# Mutating a minibinder against a DUF7053 protein

The target is a DUF7053 domain-containing protein from the fungal family Mytilinidiaceae.

Target sequence: MSRSSHTLHVAALIPANISPSDIIATLHNHTNCLTVQSLTCGHQEVPAHDDVQSDPYFAPTSSAPPAPLKSYEVTEVVTIVPGIGDWGKKTIKFFSHFQDTATGLRTRADASMGVVLHAEYRVQPGGADGEVDGEGEGIGYAEWVLAEEVTVECSWWLMPLVKGNVYKAHRDMVRKLVEQVIAEKNAQRIAMGTGAY

Starting minibinder, 79 residues: ELSEEELIREMKELQQEISRLFREYARRYPDTGDGDPSEPAGSSFNVFIYIVEDGDDPEDLLDAMKRFKRLLKELQEEK

Here is the predicted structure of the unmutated complex.
Amino acid sequence: MSRSSHTLHVAALIPANISPSDIIATLHNHTNCLTVQSLTCGHQEVPAHDDVQSDPYFAPTSSAPPAPLKSYEVTEVVTIVPGIGDWGKKTIKFFSHFQDTATGLRTRADASMGVVLHAEYRVQPGGADGEVDGEGEGIGYAEWVLAEEVTVECSWWLMPLVKGNVYKAHRDMVRKLVEQVIAEKNAQRIAMGTGAY
Amino acid sequence: ELSEEELIREMKELQQEISRLFREYARRYPDTGDGDPSEPAGSSFNVFIYIVEDGDDPEDLLDAMKRFKRLLKELQEEK
């Protein structure tokens, strides 16, 4: 079967009181990304397979040593038939691979039916005229944004079903990652206000 | 055999119908644990992928989608 490739662009505004480094630190804590990407989070770090270690996507772009590649086996529990408890659920396992970068994170996910996702998260300056995502939806203006470029590769007949769902999921994910940092900063402020350390 | 355009159209129509049925059914049984009622399409699509598992044949996916749609309708009618 012929394979298709499609690239999606999404972004979330970073509020002025949140530093770019706070977002980058959150991206480097891989549990945050794994938790946001799955409905039910279970994961275990595993050795990277040879084909992932040799994937050019993770090759260095400079003479500096690249960050280590970390691989995870992710477990999700998906409800196939609601309302009958565990009998209507199926356990799904897939692999996800993470490499920290100076501005964010590179990932690869190997989903079912041969779907491969390559994603790069970047904390970057916002556009002078505001942000518009790859579907043309206006996002607004901020000094800094969390941007993600996702490349989906799969069989051609699967692409129309997959690309819309990937767009929506990743648009929500970058928003939720920023929201997590906002929530953490608010909790830290409250704890410091009470004298808790 | 379905043409390329007919196949895509039929799959999208089935995806939309199943998402509607799944949302309605999941709302009646909130203890599903993993459903956001506002976004059941993502969960429904992931289910389809794993129902077919290692299939490379688009007609197998269509058949699985039709069977799942029928199951959702039957479950709603029995309750």

The target site spans a helical stretch from Trp156 to Asp172, strand residues including Glu76 and Lys90, and loops bearing Ile80, Val81, Pro82 and Met113. All structures and outcomes here are computational predictions judged at the interface, not measurements. Each mutant is built on the baseline, the best design so far.

## 1. Positions 15 and 26

Owing to glutamine 15 to arginine and alanine 26 to glycine, the predicted complex weakens. Both lie in binder helix 1, which glycine may destabilize. Neither this mutant nor the start docks reliably, so contacts offer no explanation. The start remains the baseline.

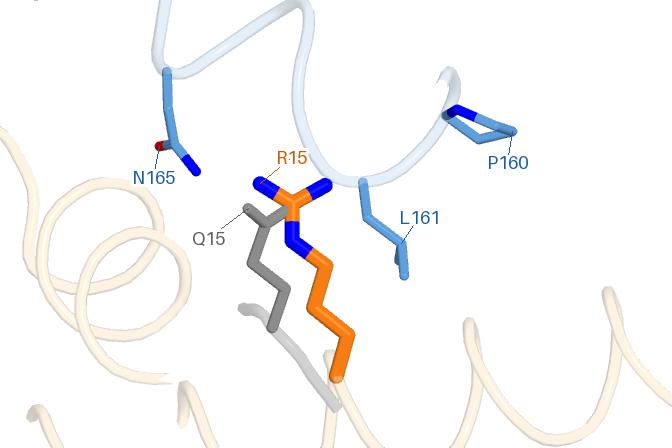
Glutamine 15 (gray) to arginine (orange), with target Pro160, Leu161 and Asn165 (blue). In every panel, a dashed line is a polar contact in that particular model; some don't hold up in repeat predictions, and the text doesn't count them.

## 2. Positions 15 and 32

Consequence of glutamine 15 to asparagine and threonine 32 to serine: about the same predicted binding. These mutations trim polar side chains in helix 1 and a loop. Placement stays uncertain, and neither is kept.

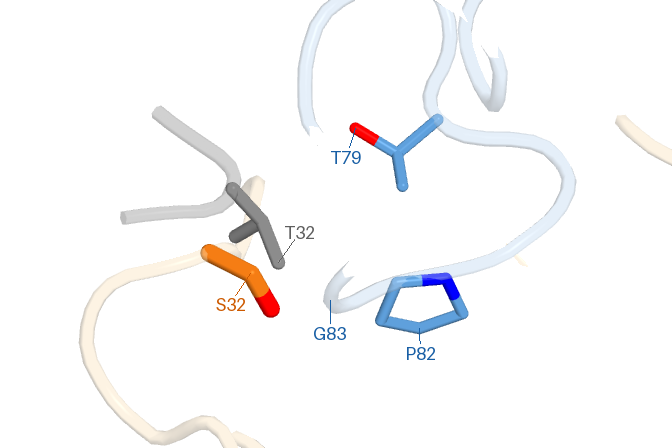
Threonine 32 to serine, with target Thr79, Pro82 and Gly83.

## 3. Positions 12 and 45

Carrying lysine 12 to valine and phenylalanine 45 to leucine, the binder is predicted to outperform the baseline. A credible pose emerges: Leu45 in helix 2 rests against target Leu161, Val162 and Asn165, while Val12 in helix 1 grazes target Pro160 and Leu161. Compact aliphatic side chains plausibly suit this largely nonpolar surface, though their contributions cannot be separated. Both carry forward.

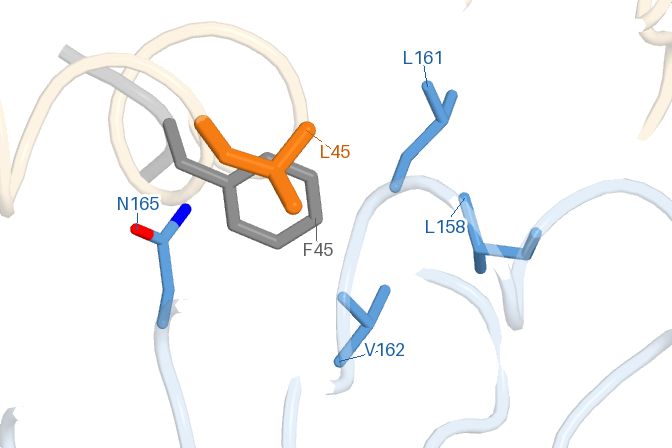
Phenylalanine 45 to leucine, with target Leu158, Leu161, Val162 and Asn165.

## 4. Positions 4 and 15

With glutamate 4 to aspartate and glutamine 15 to serine, the modelled complex holds about as before. Binder Asp4 still meets target Trp156, but Ser15 loses glutamine's hydrogen bond to the target Leu161 backbone. Target Glu76 switches its hydrogen bond from binder Tyr50 to Asn46. Neither mutation is kept.

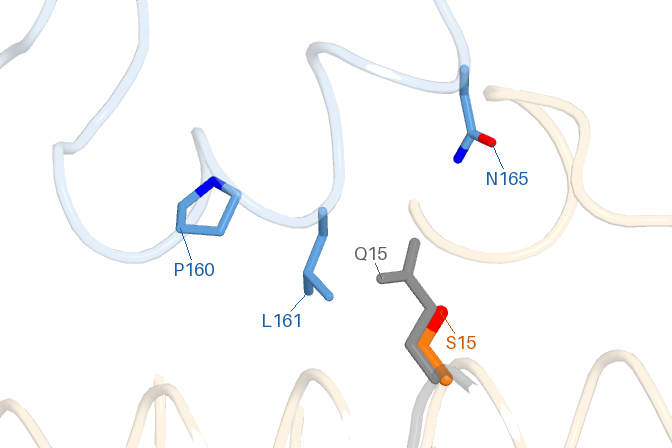
Glutamine 15 to serine, with target Pro160, Leu161 and Asn165.

## 5. Positions 4 and 22

Consequence of glutamate 4 to phenylalanine and phenylalanine 22 to serine: greatly weakened predicted binding. In the baseline, these helix 1 residues lie against target Trp156 and Pro82, respectively. The mutant no longer docks reliably, perhaps because serine cannot replace an aromatic face against proline. Both are dropped.

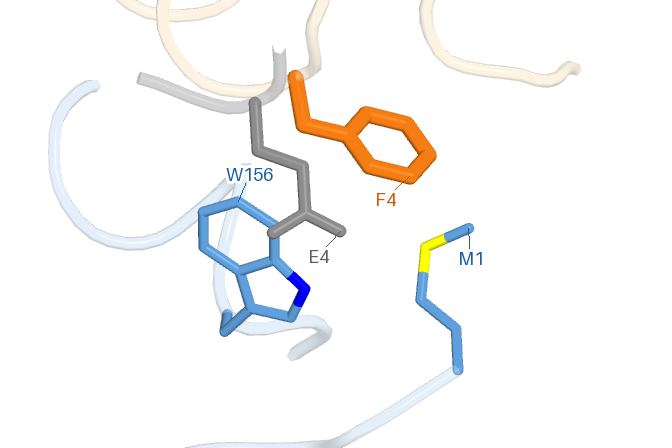
Glutamate 4 to phenylalanine, with target Met1 and Trp156.

## 6. Positions 26 and 53

Carrying alanine 26 to methionine and glutamate 53 to arginine, the binder is predicted to underperform the baseline. Previously, binder Ala26 brushes target Pro82 and Glu53 forms a salt bridge with target Lys90. The pose now becomes uncertain, possibly through crowding or charge repulsion. The baseline stands.

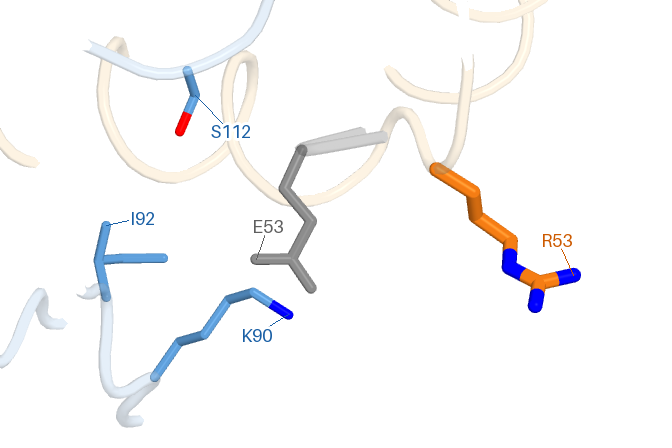
Glutamate 53 to arginine, overlaid on the baseline pose, with target Lys90, Ile92 and Ser112.

## 7. Positions 52 and 53

Owing to valine 52 to proline and glutamate 53 to leucine, the predicted complex weakens. Proline may distort helix 2 where valine meets target Met113, and leucine cannot form the salt bridge to target Lys90. No dependable pose remains, and both are discarded.

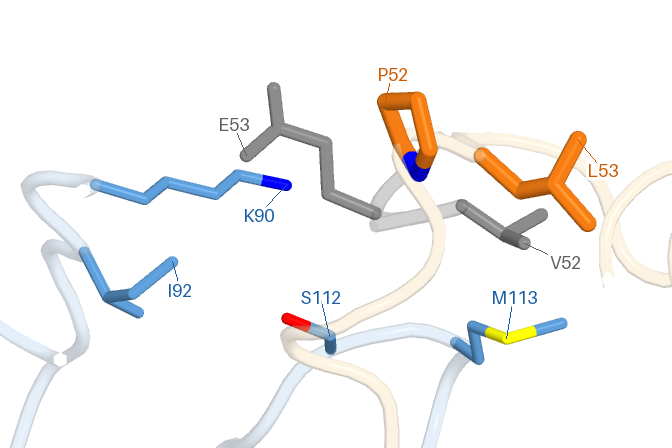
Valine 52 to proline and glutamate 53 to leucine, with target Lys90 and Met113.

## 8. Positions 15 and 68

Consequence of glutamine 15 to tyrosine and phenylalanine 68 to valine: much weaker predicted binding. The binder gives up both the amide that bonds to the target Leu161 backbone and the helix 3 ring against target Ile80. Either loss might explain why docking becomes unreliable. Neither mutation is retained.

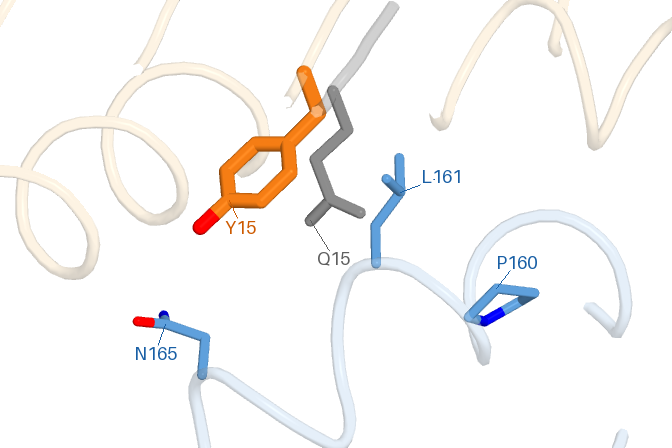
Glutamine 15 to tyrosine, with target Pro160, Leu161 and Asn165.

## 9. Positions 34 and 49

Carrying aspartate 34 to tyrosine and isoleucine 49 to methionine, the binder roughly matches the baseline in predicted binding. Where aspartate only skims target Ser38, the loop tyrosine reaches target Thr79 and Pro82 and hydrogen-bonds to the Ile80 backbone. Binder Met49 keeps target Met113 and trades Ser112 for Val162. The added contacts bring no evident benefit, so the baseline stays.

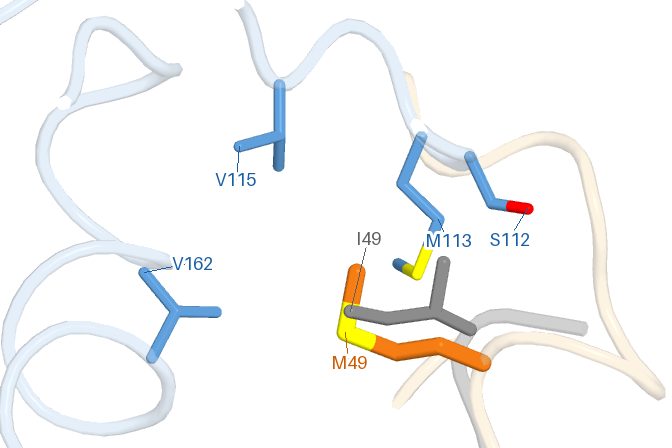
Isoleucine 49 to methionine, with target Ser112, Met113 and Val162.

## 10. Positions 19 and 22

Owing to serine 19 to tyrosine and phenylalanine 22 to tryptophan, the predicted complex strengthens. Binder Trp22 preserves the packing against target Pro82 and adds a hydrogen bond to the target Ile80 backbone. Its indole NH, a donor phenylalanine lacks, may contribute, while position 19 has no stable contact before or after. Neither helix 1 mutation is tested alone, and both carry forward.

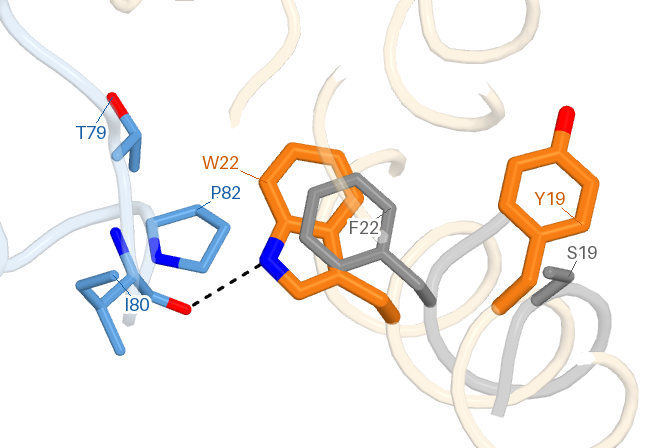
Phenylalanine 22 to tryptophan and serine 19 to tyrosine, with target Thr79, Ile80 and Pro82.

## 11. Positions 42 and 46

Consequence of glycine 42 to threonine and asparagine 46 to lysine: weakened predicted binding. In helix 2, Lys46 replaces an unengaged asparagine, lying along target Leu39 and Val78 and forming a salt bridge with target Glu76. Binder Thr42 adds glancing contacts with target Leu39 and Ala169. These gains do not explain the decline, and the pair is dropped.

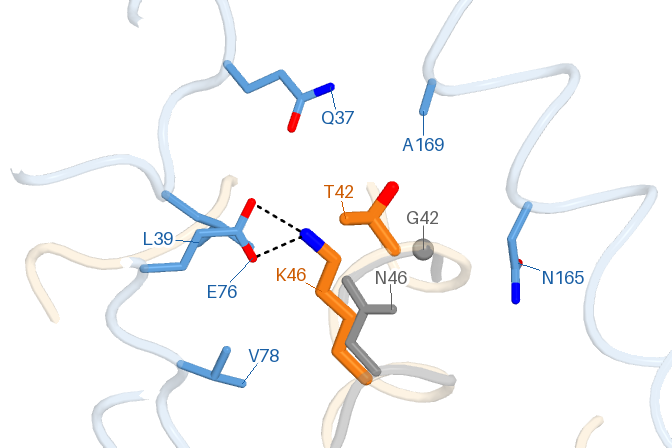
Asparagine 46 to lysine and glycine 42 to threonine, with target Leu39, Glu76, Val78 and Asn165.

## 12. Positions 31 and 46

Carrying aspartate 31 to glycine and asparagine 46 to lysine, the binder is predicted to roughly match the baseline. Binder Lys46 again pairs with target Glu76, while loop position 31 remains without a steady partner. This suggests threonine is the liability in mutant 11, unless the new glycine compensates here. The baseline is unchanged.

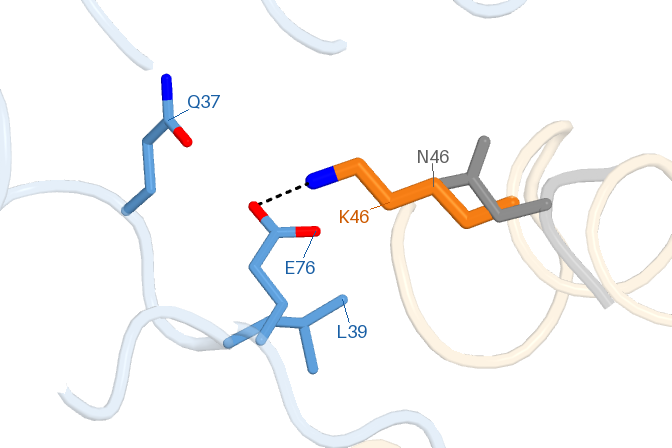
Asparagine 46 to lysine, with target Gln37, Leu39 and Glu76.

## 13. Positions 22 and 68

Owing to tryptophan 22 to threonine and phenylalanine 68 to isoleucine, the modelled complex weakens sharply. Binder Ile68 still reaches target Ile80, but Thr22 loses both the hydrogen bond and the packing against target Pro82. Binder Tyr29 also releases target Pro82 and Gly83. A loosened hold on this loop is a likely cause, and both mutations are discarded.

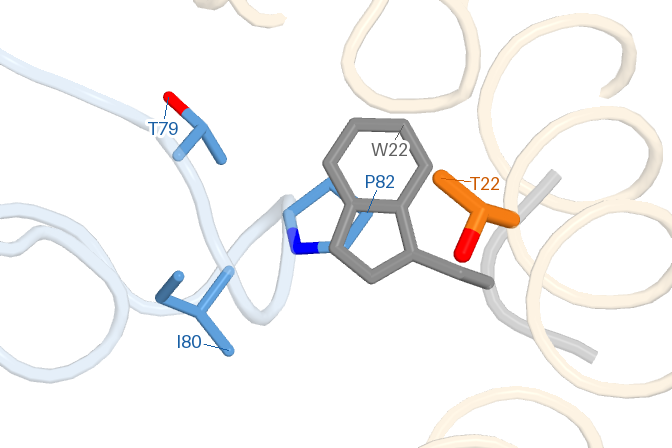
Tryptophan 22 to threonine, with target Thr79, Ile80 and Pro82.

## 14. Positions 46 and 53

Consequence of asparagine 46 to methionine and glutamate 53 to histidine: essentially preserved predicted binding. The new side chains only brush target Val78 and Met113, respectively. Some helix 2 packing disappears, as does the salt bridge to target Lys90, which therefore seems dispensable here. Neither mutation is kept.

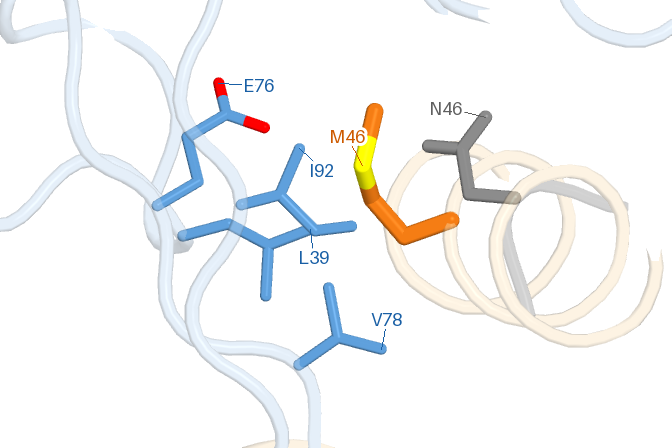
Asparagine 46 to methionine, with target Leu39, Glu76, Val78 and Ile92.

## 15. Positions 58 and 61

Carrying proline 58 to leucine and leucine 61 to methionine, the binder is predicted to far outperform the baseline. Both helix 3 positions contact target Trp157 before and after, but the pose shifts. Binder Ile8, Val12 and Tyr19 gain packing against target Trp157, Leu161 and Asn165, respectively, while binder Tyr50 and Leu75 leave target Ile92 and Val81. The more flexible side chains may fit the indole better and let helix 1 settle. Both carry forward.

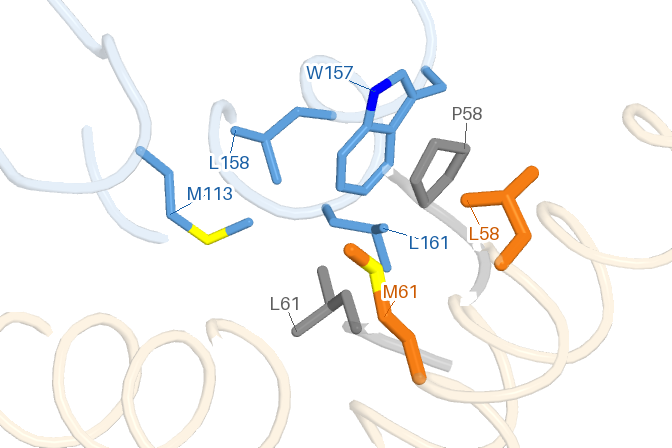
Proline 58 to leucine and leucine 61 to methionine, with target Trp157, Leu158 and Leu161.

## 16. Positions 12 and 68

Owing to valine 12 to alanine and phenylalanine 68 to tyrosine, the predicted complex weakens greatly, and its pose becomes uncertain. Alanine offers less surface to target Pro160 and Leu161, and tyrosine may bury a hydroxyl against target Ile80 and Val81. Both are dropped.

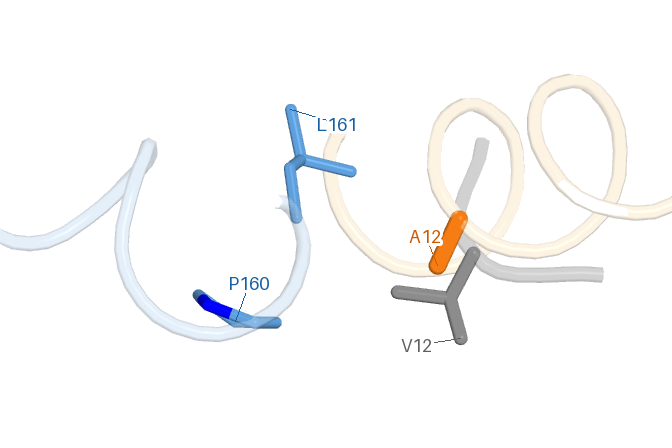
Valine 12 to alanine, with target Pro160 and Leu161.

## What the target wants

Mutant 15 is the best design, with a confidently modelled interface and far better predicted binding than the start. It carries the new residues Val12, Tyr19, Trp22, Leu45, Leu58 and Met61.

Final sequence: ELSEEELIREMVELQQEIYRLWREYARRYPDTGDGDPSEPAGSSLNVFIYIVEDGDDLEDMLDAMKRFKRLLKELQEEK

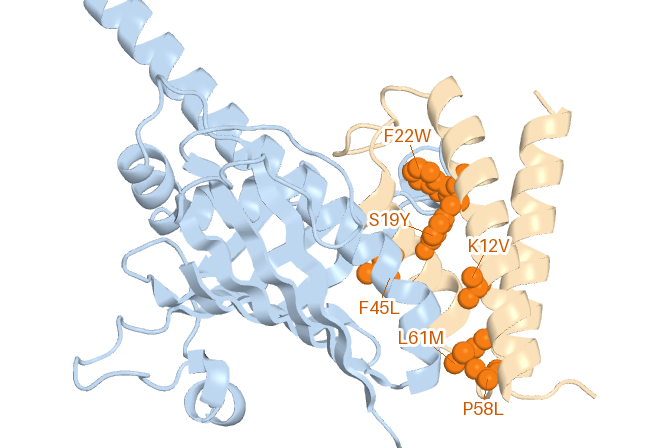
The final complex, with the target pale blue, the binder pale orange and mutated side chains as orange spheres.

The predictions favor covering two largely nonpolar patches. On the target's helical stretch, they favor aliphatic side chains at binder positions 12 and 45 around target Pro160 to Val162, and leucine and methionine at 58 and 61 against target Trp157. Binder Gln15 and Tyr19 add hydrogen bonds nearby. On the target's Ile80 to Pro82 loop, they favor aromatics: tryptophan at binder position 22, which both packs and donates a hydrogen bond, and phenylalanine at 68.

The predictions disfavor small polar residues at binder position 22, replacing binder Phe68, shrinking Val12, enlarging Gly42 and putting proline in helix 2, although each warning rests on paired mutations. Salt bridges to target Glu76 or Lys90 show no clear predicted advantage.